Designing a minibinder for a Parabacteroides DUF721 protein

The target is a DUF721 domain-containing protein from Parabacteroides, and the sequence used here may represent just one domain of it. The binding site is a mostly helical stretch near its amino terminus, mixing nonpolar and charged side chains. No binding measurements lie behind what follows; every structure and outcome is a prediction.

Target sequence: MRRTNVQPIGEILRDFFEDNPEIYEKIMEVRIERTWPKILGPMAQQYTSLMYVRDRILYVYMKSAVLRTELLYCKDKLRDSINKELGSGYLFDLVIR

Starting binder sequence: MKNEEAFKAVAEFLKELAKEHREDSEKILKYSPTVERIEREGKEITPKLFKEALEVLYELYEEQ

The predicted pose of the binder on its target:
Amino acid sequence: MRRTNVQPIGEILRDFFEDNPEIYEKIMEVRIERTWPKILGPMAQQYTSLMYVRDRILYVYMKSAVLRTELLYCKDKLRDSINKELGSGYLFDLVIR
Amino acid sequence: MKNEEAFKAVAEFLKELAKEHREDSEKILKYSPTVERIEREGKEITPKLFKEALEVLYELYEEQ
């Protein structure tokens, strides 16, 4: 019955992310970057010039006007697909430019 | 927060976590020598290596 009072690793990780919300945000950026070609197909990375997350909004800059227009048309569906791959409702919105 | 600051915070956190949590240390130790080397060198953090450190941290989180 003698056990250390080591905090469970899940609590430690949760506390870390709560104390460092910008780090959690950067993690979500990486996860979205990995998911992006899965959702849009192999050319997604080629035509994406910049992508970042701020305040649970994904900002995406497209090199192709045609692709930009298509993504704008299905913006809500795209957001939902990304959130499904993330396993949560992390993103509130997308800004496609 | 600049990427260098974020990397240092993640690296230090992973190092301390490996000291305190032996049952999860196998995954942490896989990256710990790399993290310690980069901490020592400080100024050579690449975007790829930073992303790898973030992924390790998230994988640990997901396993909980």

The 64-residue binder meets the target mainly through its first and third helices and adjoining loops. All edits are to the binder, and each mutant is built on and compared with the baseline, the best design up to that point.

True or false: changing tyrosine 58 to tryptophan strengthens predicted binding. In the third helix, Tyr58 rests against the target's Ile27, Met28 and Arg31, and hydrogen bonds to that arginine. True, predicted binding improves, and this mutant becomes the baseline. Trp58 keeps all three neighbors and reaches the target's Phe17. Its broader ring probably covers enough nonpolar surface to outweigh losing the hydrogen bond and some packing between binder Glu55 and target Arg34.

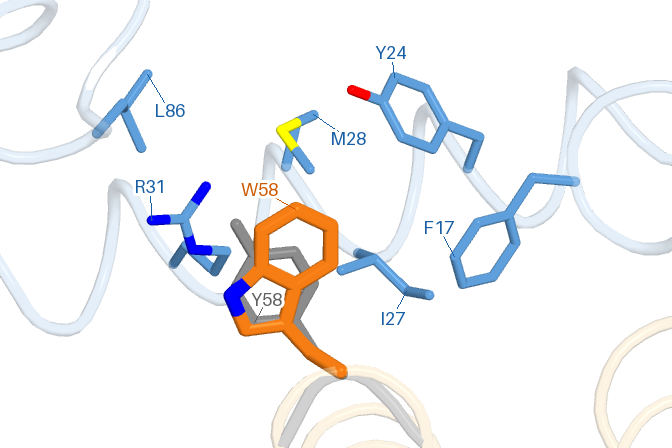
Tyrosine 58 (gray) to tryptophan (orange), with target residues in blue, including Phe17, Ile27, Met28 and Arg31. Each close-up shows one of several predicted models, with close polar atoms joined by dashes; a bond that most other predictions lack is treated as absent in the text.

Is any binding benefit predicted from valine 10 to asparagine, histidine 21 to phenylalanine and tyrosine 61 to histidine together? Val10, in the first helix, touches the target's Ile23; His21, in the following loop, meets its Ile9 and Ile12; and Tyr61, in the third helix, lies against its Leu13 and Phe17. None. The combination is a severe predicted liability, with no reliable bound arrangement. Making two nonpolar contacts more polar may be costly, but no single edit can be blamed.

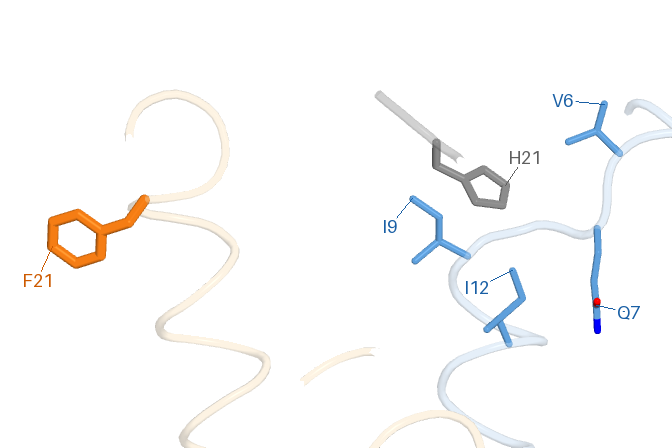
Histidine 21 to phenylalanine, overlaid on the earlier design's pose, beside target Val6, Gln7, Ile9 and Ile12.

Does phenylalanine 50 to histidine make the modelled binder stickier? Phe50, in the third helix, leans on the target's Lys26. No, it is predicted to be less sticky. His50 holds no lasting contact with the target. Lysine has a long hydrocarbon stem, which a phenyl ring probably covers better than a smaller, more polar ring does.

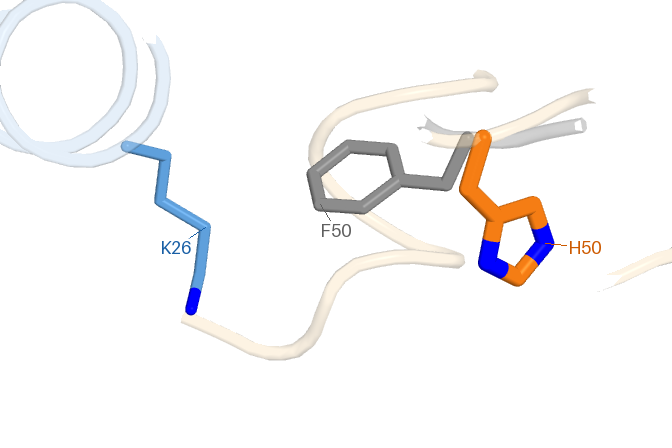
Phenylalanine 50 to histidine, beside target Lys26.

True or false: phenylalanine 13 to tryptophan with lysine 51 to asparagine strengthens predicted binding. Phe13, in the first helix, sits against the target's Ile12, Leu13 and Phe16. Lys51, in the third, touches the target's Val30 and forms a salt bridge with its Glu33. False; predicted binding gets much weaker, and the binder cannot be placed with confidence. Tryptophan may be too bulky here, and asparagine cannot form the salt bridge, so either edit or both could be responsible.

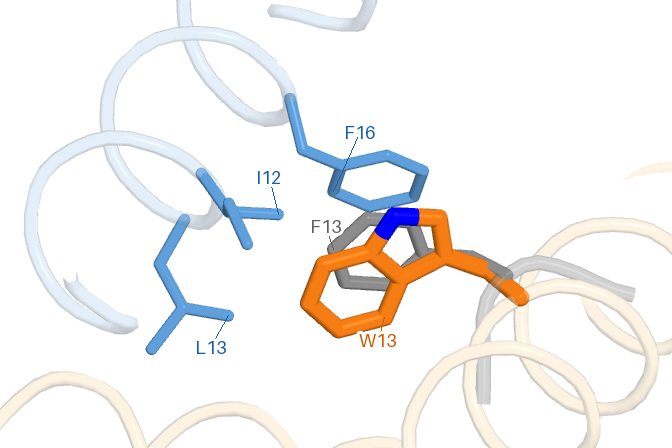
Phenylalanine 13 to tryptophan, beside target Ile12, Leu13 and Phe16.

Is any binding benefit expected from leucine 57 to phenylalanine? Leu57, in the third helix, nestles among the target's Leu13, Phe16, Phe17 and Ile27. None. It is a major predicted liability, leaving no trustworthy model of the complex. The site is already closely surrounded, so a larger, rigid ring probably does not fit.

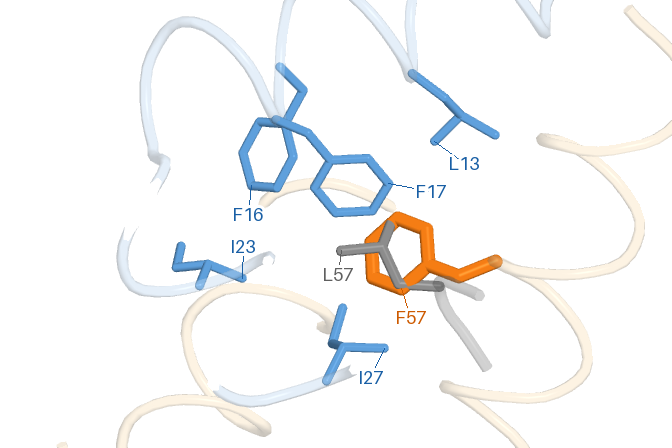
Leucine 57 to phenylalanine, among target Leu13, Phe16, Phe17, Ile23 and Ile27.

Does lysine 2 to leucine make the binder stickier in the prediction? Lys2, in the opening loop, has no regular partner on the target. No, the mutant is modelled as less sticky. Leu2 finds no partner either. Binder His21 gains a contact with target Val6, but binder Asn3 loses its hydrogen bond to target Lys26, and binder Ala6 also parts from that lysine. The edit may shift how this end of the binder sits.

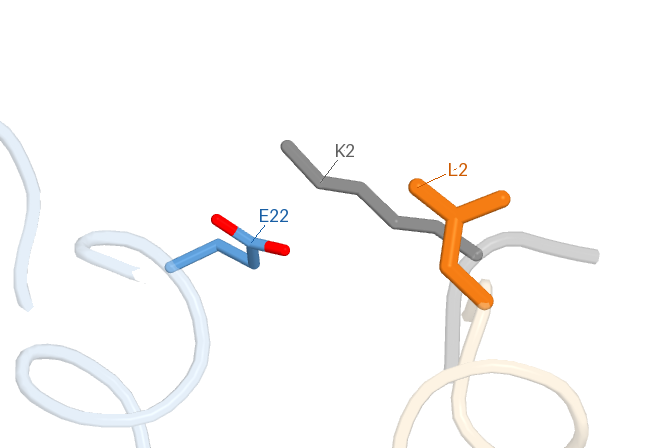
Lysine 2 to leucine, near target Glu22.

True or false: leucine 60 to valine strengthens computed binding. Leu60, late in the third helix, touches the target's Leu13. False; computed binding gets weaker. Val60 still touches the same residue, so the contacts offer no clear explanation. Valine is shorter and less favorable in a helix, and either trait could matter.

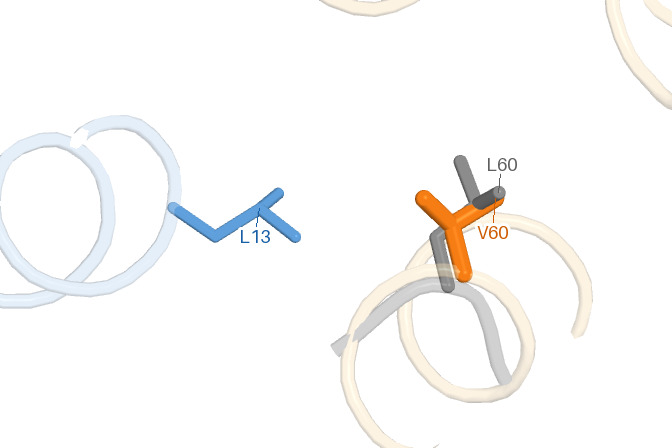
Leucine 60 to valine, beside target Leu13.

Is any binding benefit predicted from phenylalanine 13 to isoleucine with leucine 17 to isoleucine? Both sit in the first helix, Phe13 against the target's Ile12, Leu13 and Phe16, and Leu17 against its Ile9 and Ile12. Yes, there is a predicted benefit, and both edits join the baseline. Ile13 gives up the target's Leu13 while Ile17 picks it up, and their other contacts remain. Binder Ala6, Ala9 and His21 gain contacts with target Ile23, Phe16 and Val6, respectively, while binder His21 loses target Ile12 and binder Leu57 loses target Ile27. The pair may let the helix settle more snugly, though neither edit can be credited alone.

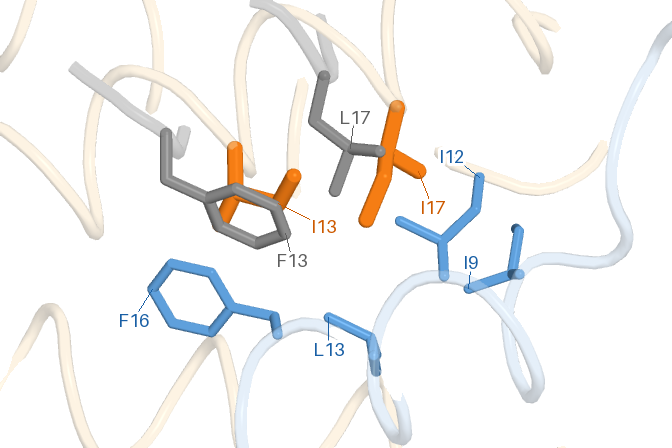
Phenylalanine 13 and leucine 17 to isoleucine, facing target Ile9, Ile12, Leu13 and Phe16.

Do methionine 1 to lysine and leucine 54 to isoleucine make the modelled binder stickier? Met1, at the chain's tip, touches the target's Ile23 and makes a backbone hydrogen bond with its Glu22. Leu54, in the third helix, lies against the target's Lys26 and Ile27. No, the pair is predicted to leave it less sticky. Lys1 keeps no steady hold, while Ile54 retains both neighbors and adds the target's Val30. The released tip is a plausible cause, but isoleucine's different shape could also contribute.

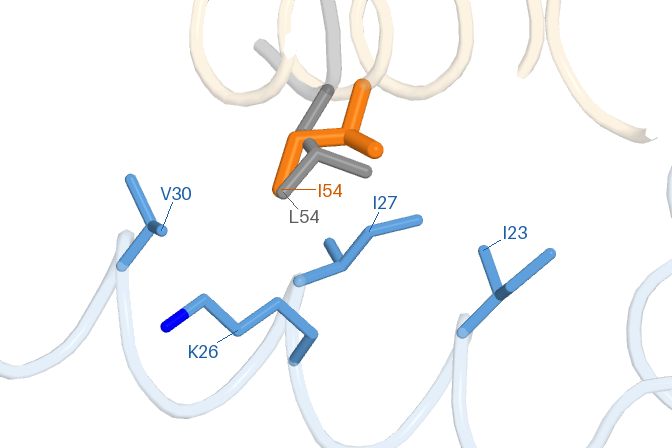
Leucine 54 to isoleucine, beside target Ile23, Lys26, Ile27 and Val30.

True or false: glutamate 20 to lysine, histidine 21 to valine and leucine 57 to isoleucine together strengthen predicted binding. Glu20, ending the first helix, grazes the target's Val6. His21 now touches the target's Val6, Pro8 and Ile9 and hydrogen bonds to its Gln7 backbone, while Leu57 meets its Leu13, Phe16 and Phe17. False; predicted binding gets far weaker. Lys20 reaches the target's Ile12 and Ile57 adds its Ile27, but Val21 only brushes its Ile9, and binder Leu60 loses target Ile9 and Leu13. Valine has no side-chain hydrogen bonding group, and losing the histidine's grip may be important, although the edits are not separated.

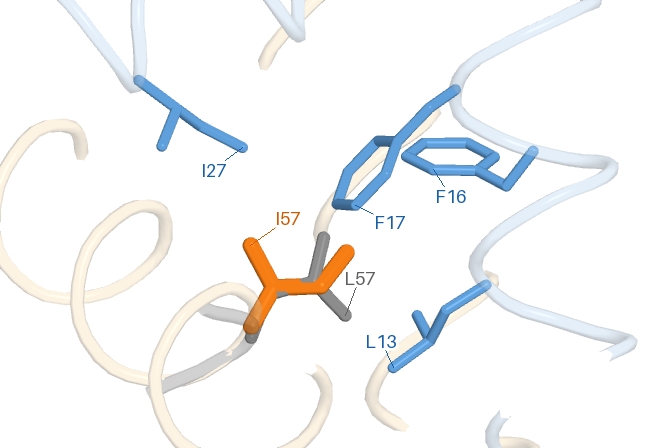
Leucine 57 to isoleucine, among target Leu13, Phe16, Phe17 and Ile27.

Is any binding benefit expected from phenylalanine 50 to asparagine? Phe50 still rests on the target's Lys26. None. It is a large predicted liability. Asn50 makes no persistent target contact, and binder Ala6 loses target Ile23. Together with the histidine mutant, this suggests that position 50 needs a sizeable nonpolar surface.

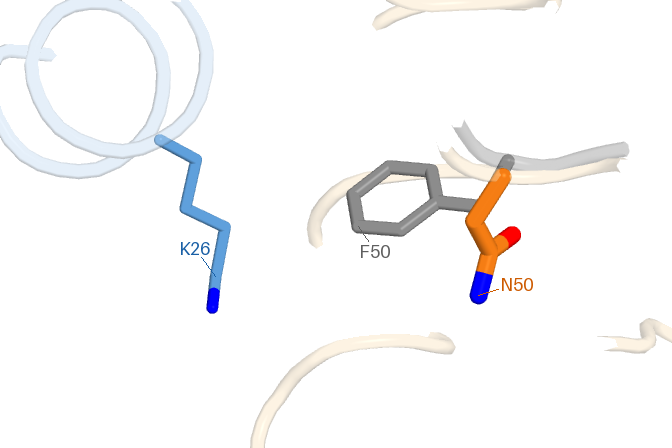
Phenylalanine 50 to asparagine, beside target Lys26.

Does glutamate 39 to leucine make the binder stickier in the model? Glu39 lies in the second helix, without a steady target contact. No, it is predicted to be about equally sticky, and the edit is not kept. Leu39 also stays clear of the target, so its nonpolar surface presumably has nothing there to cover.

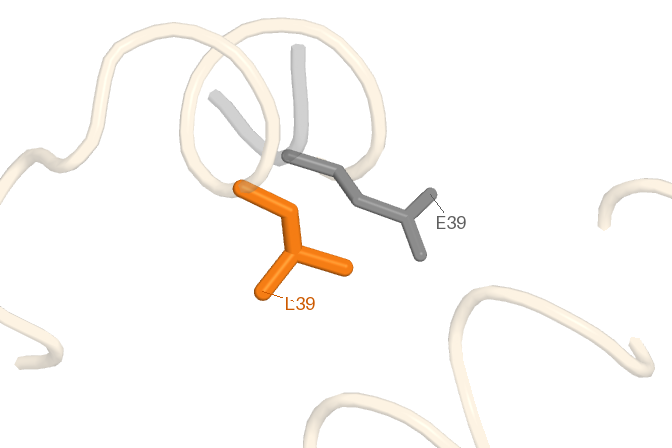
Glutamate 39 to leucine, with no target residue close enough to draw.

True or false: alanine 6 to serine, isoleucine 13 to phenylalanine and glutamate 20 to isoleucine together strengthen computed binding. Along the first helix, Ala6 touches the target's Ile23, Ile13 meets its Ile12 and Phe16, and Glu20 skims its Val6. False; computed binding gets much weaker. Ser6 only grazes the target's Glu22 and Ile23, Ile20 still skims its Val6, and Phe13 regains its Leu13. Meanwhile binder Met1, Ala9 and Ile17 lose target Ile23, Phe16 and Leu13, respectively. The returning ring may push the helix outward, or serine may suit the nonpolar surface poorly; this mutant cannot distinguish the two.

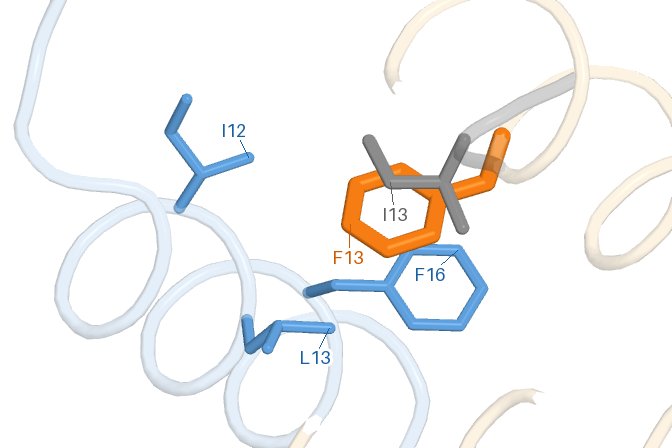
Isoleucine 13 to phenylalanine, beside target Ile12, Leu13 and Phe16.

Is any binding benefit predicted from phenylalanine 7 to alanine, glutamate 16 to lysine and glutamate 55 to methionine? Phe7 and Glu16, in the binder's first helix, have no lasting target contacts. Glu55, in the third, touches the target's Val30 and forms a salt bridge with its Arg34. Yes, a benefit is predicted, and all three edits enter the baseline. Ala7 and Lys16 remain out of contact, and binder Val10 loses target Ile23. Met55 lies along the target's Val30, Arg31 and Arg34. Covering the valine and the arginines' hydrocarbon stems may be worth more than an exposed salt bridge, though the other two edits could help indirectly.

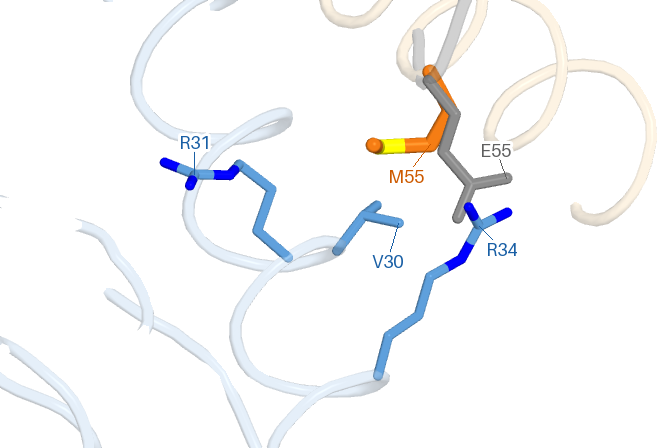
Glutamate 55 to methionine, beside target Val30, Arg31 and Arg34.

Do alanine 9 to lysine and lysine 19 to alanine make the modelled binder stickier? In the first helix, Ala9 touches the target's Phe16, while Lys19 has no steady target partner. No, it is predicted to be about equally sticky, so the baseline stands. Lys9 keeps that contact, reaches the target's Ile23 and hydrogen bonds to its Asn20; Ala19 stays out of contact. Either the new contacts add little or the two edits offset each other.

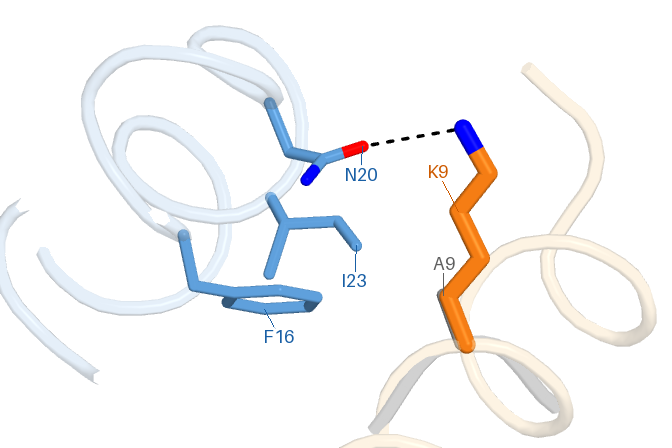
Alanine 9 to lysine in the double mutant, beside target Phe16, Asn20 and Ile23.

True or false: alanine 9 to lysine alone strengthens predicted binding. The baseline's Ala9 touches the target's Phe16. False; predicted binding is essentially unchanged, and alanine stays. Lys9 again adds the target's Ile23 and the hydrogen bond to its Asn20, so the edit at position 19 was probably not masking a gain. The cost of restraining a flexible lysine and stripping water from it may cancel the new contacts.

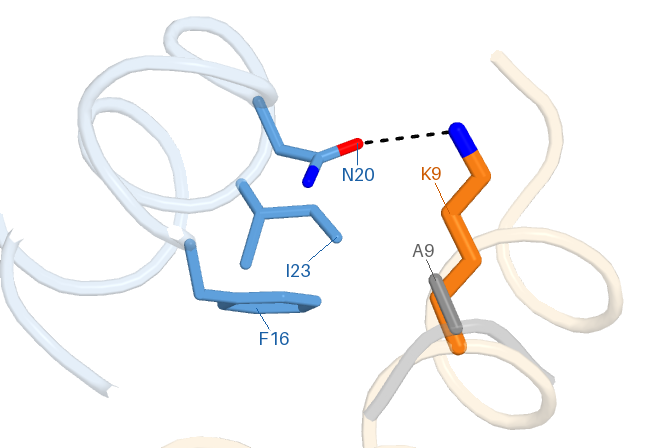
Alanine 9 to lysine alone, beside target Phe16, Asn20 and Ile23.

The best design overall carries tyrosine 58 to tryptophan, phenylalanine 13 and leucine 17 to isoleucine, phenylalanine 7 to alanine, glutamate 16 to lysine and glutamate 55 to methionine. Its interface is confidently modelled, and its predicted binding is far better than the starting binder's.

Final binder sequence: MKNEEAAKAVAEILKKIAKEHREDSEKILKYSPTVERIEREGKEITPKLFKEALMVLWELYEEQ

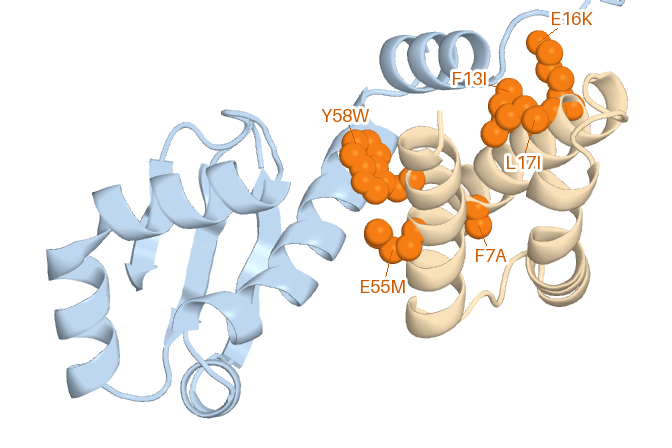
The whole final complex, with the target pale blue, the binder pale orange and side chains that differ from the start as orange spheres.

Against this target, the predictions favor well-fitted nonpolar side chains. On the binder's third helix, single edits support tryptophan at 58 over the target's Phe17, Ile27, Met28 and Arg31, leucine at 57 and 60 around its Leu13, and phenylalanine at 50 against its Lys26. Evidence from combined edits also favors binder Ile13 and Ile17 against the target's Ile9, Ile12, Leu13 and Phe16, and binder Met55 across its Val30 and neighboring arginines. More tentatively, it favors keeping binder Met1, Leu54 and Tyr61, along with the polar links from binder His21 to the target's Gln7 backbone and from binder Lys51 to its Glu33. In the binder, the predictions argue against phenylalanine at 57, valine at 60, smaller polar residues at 50, leucine at 2 and, less certainly, aromatic rings at 13.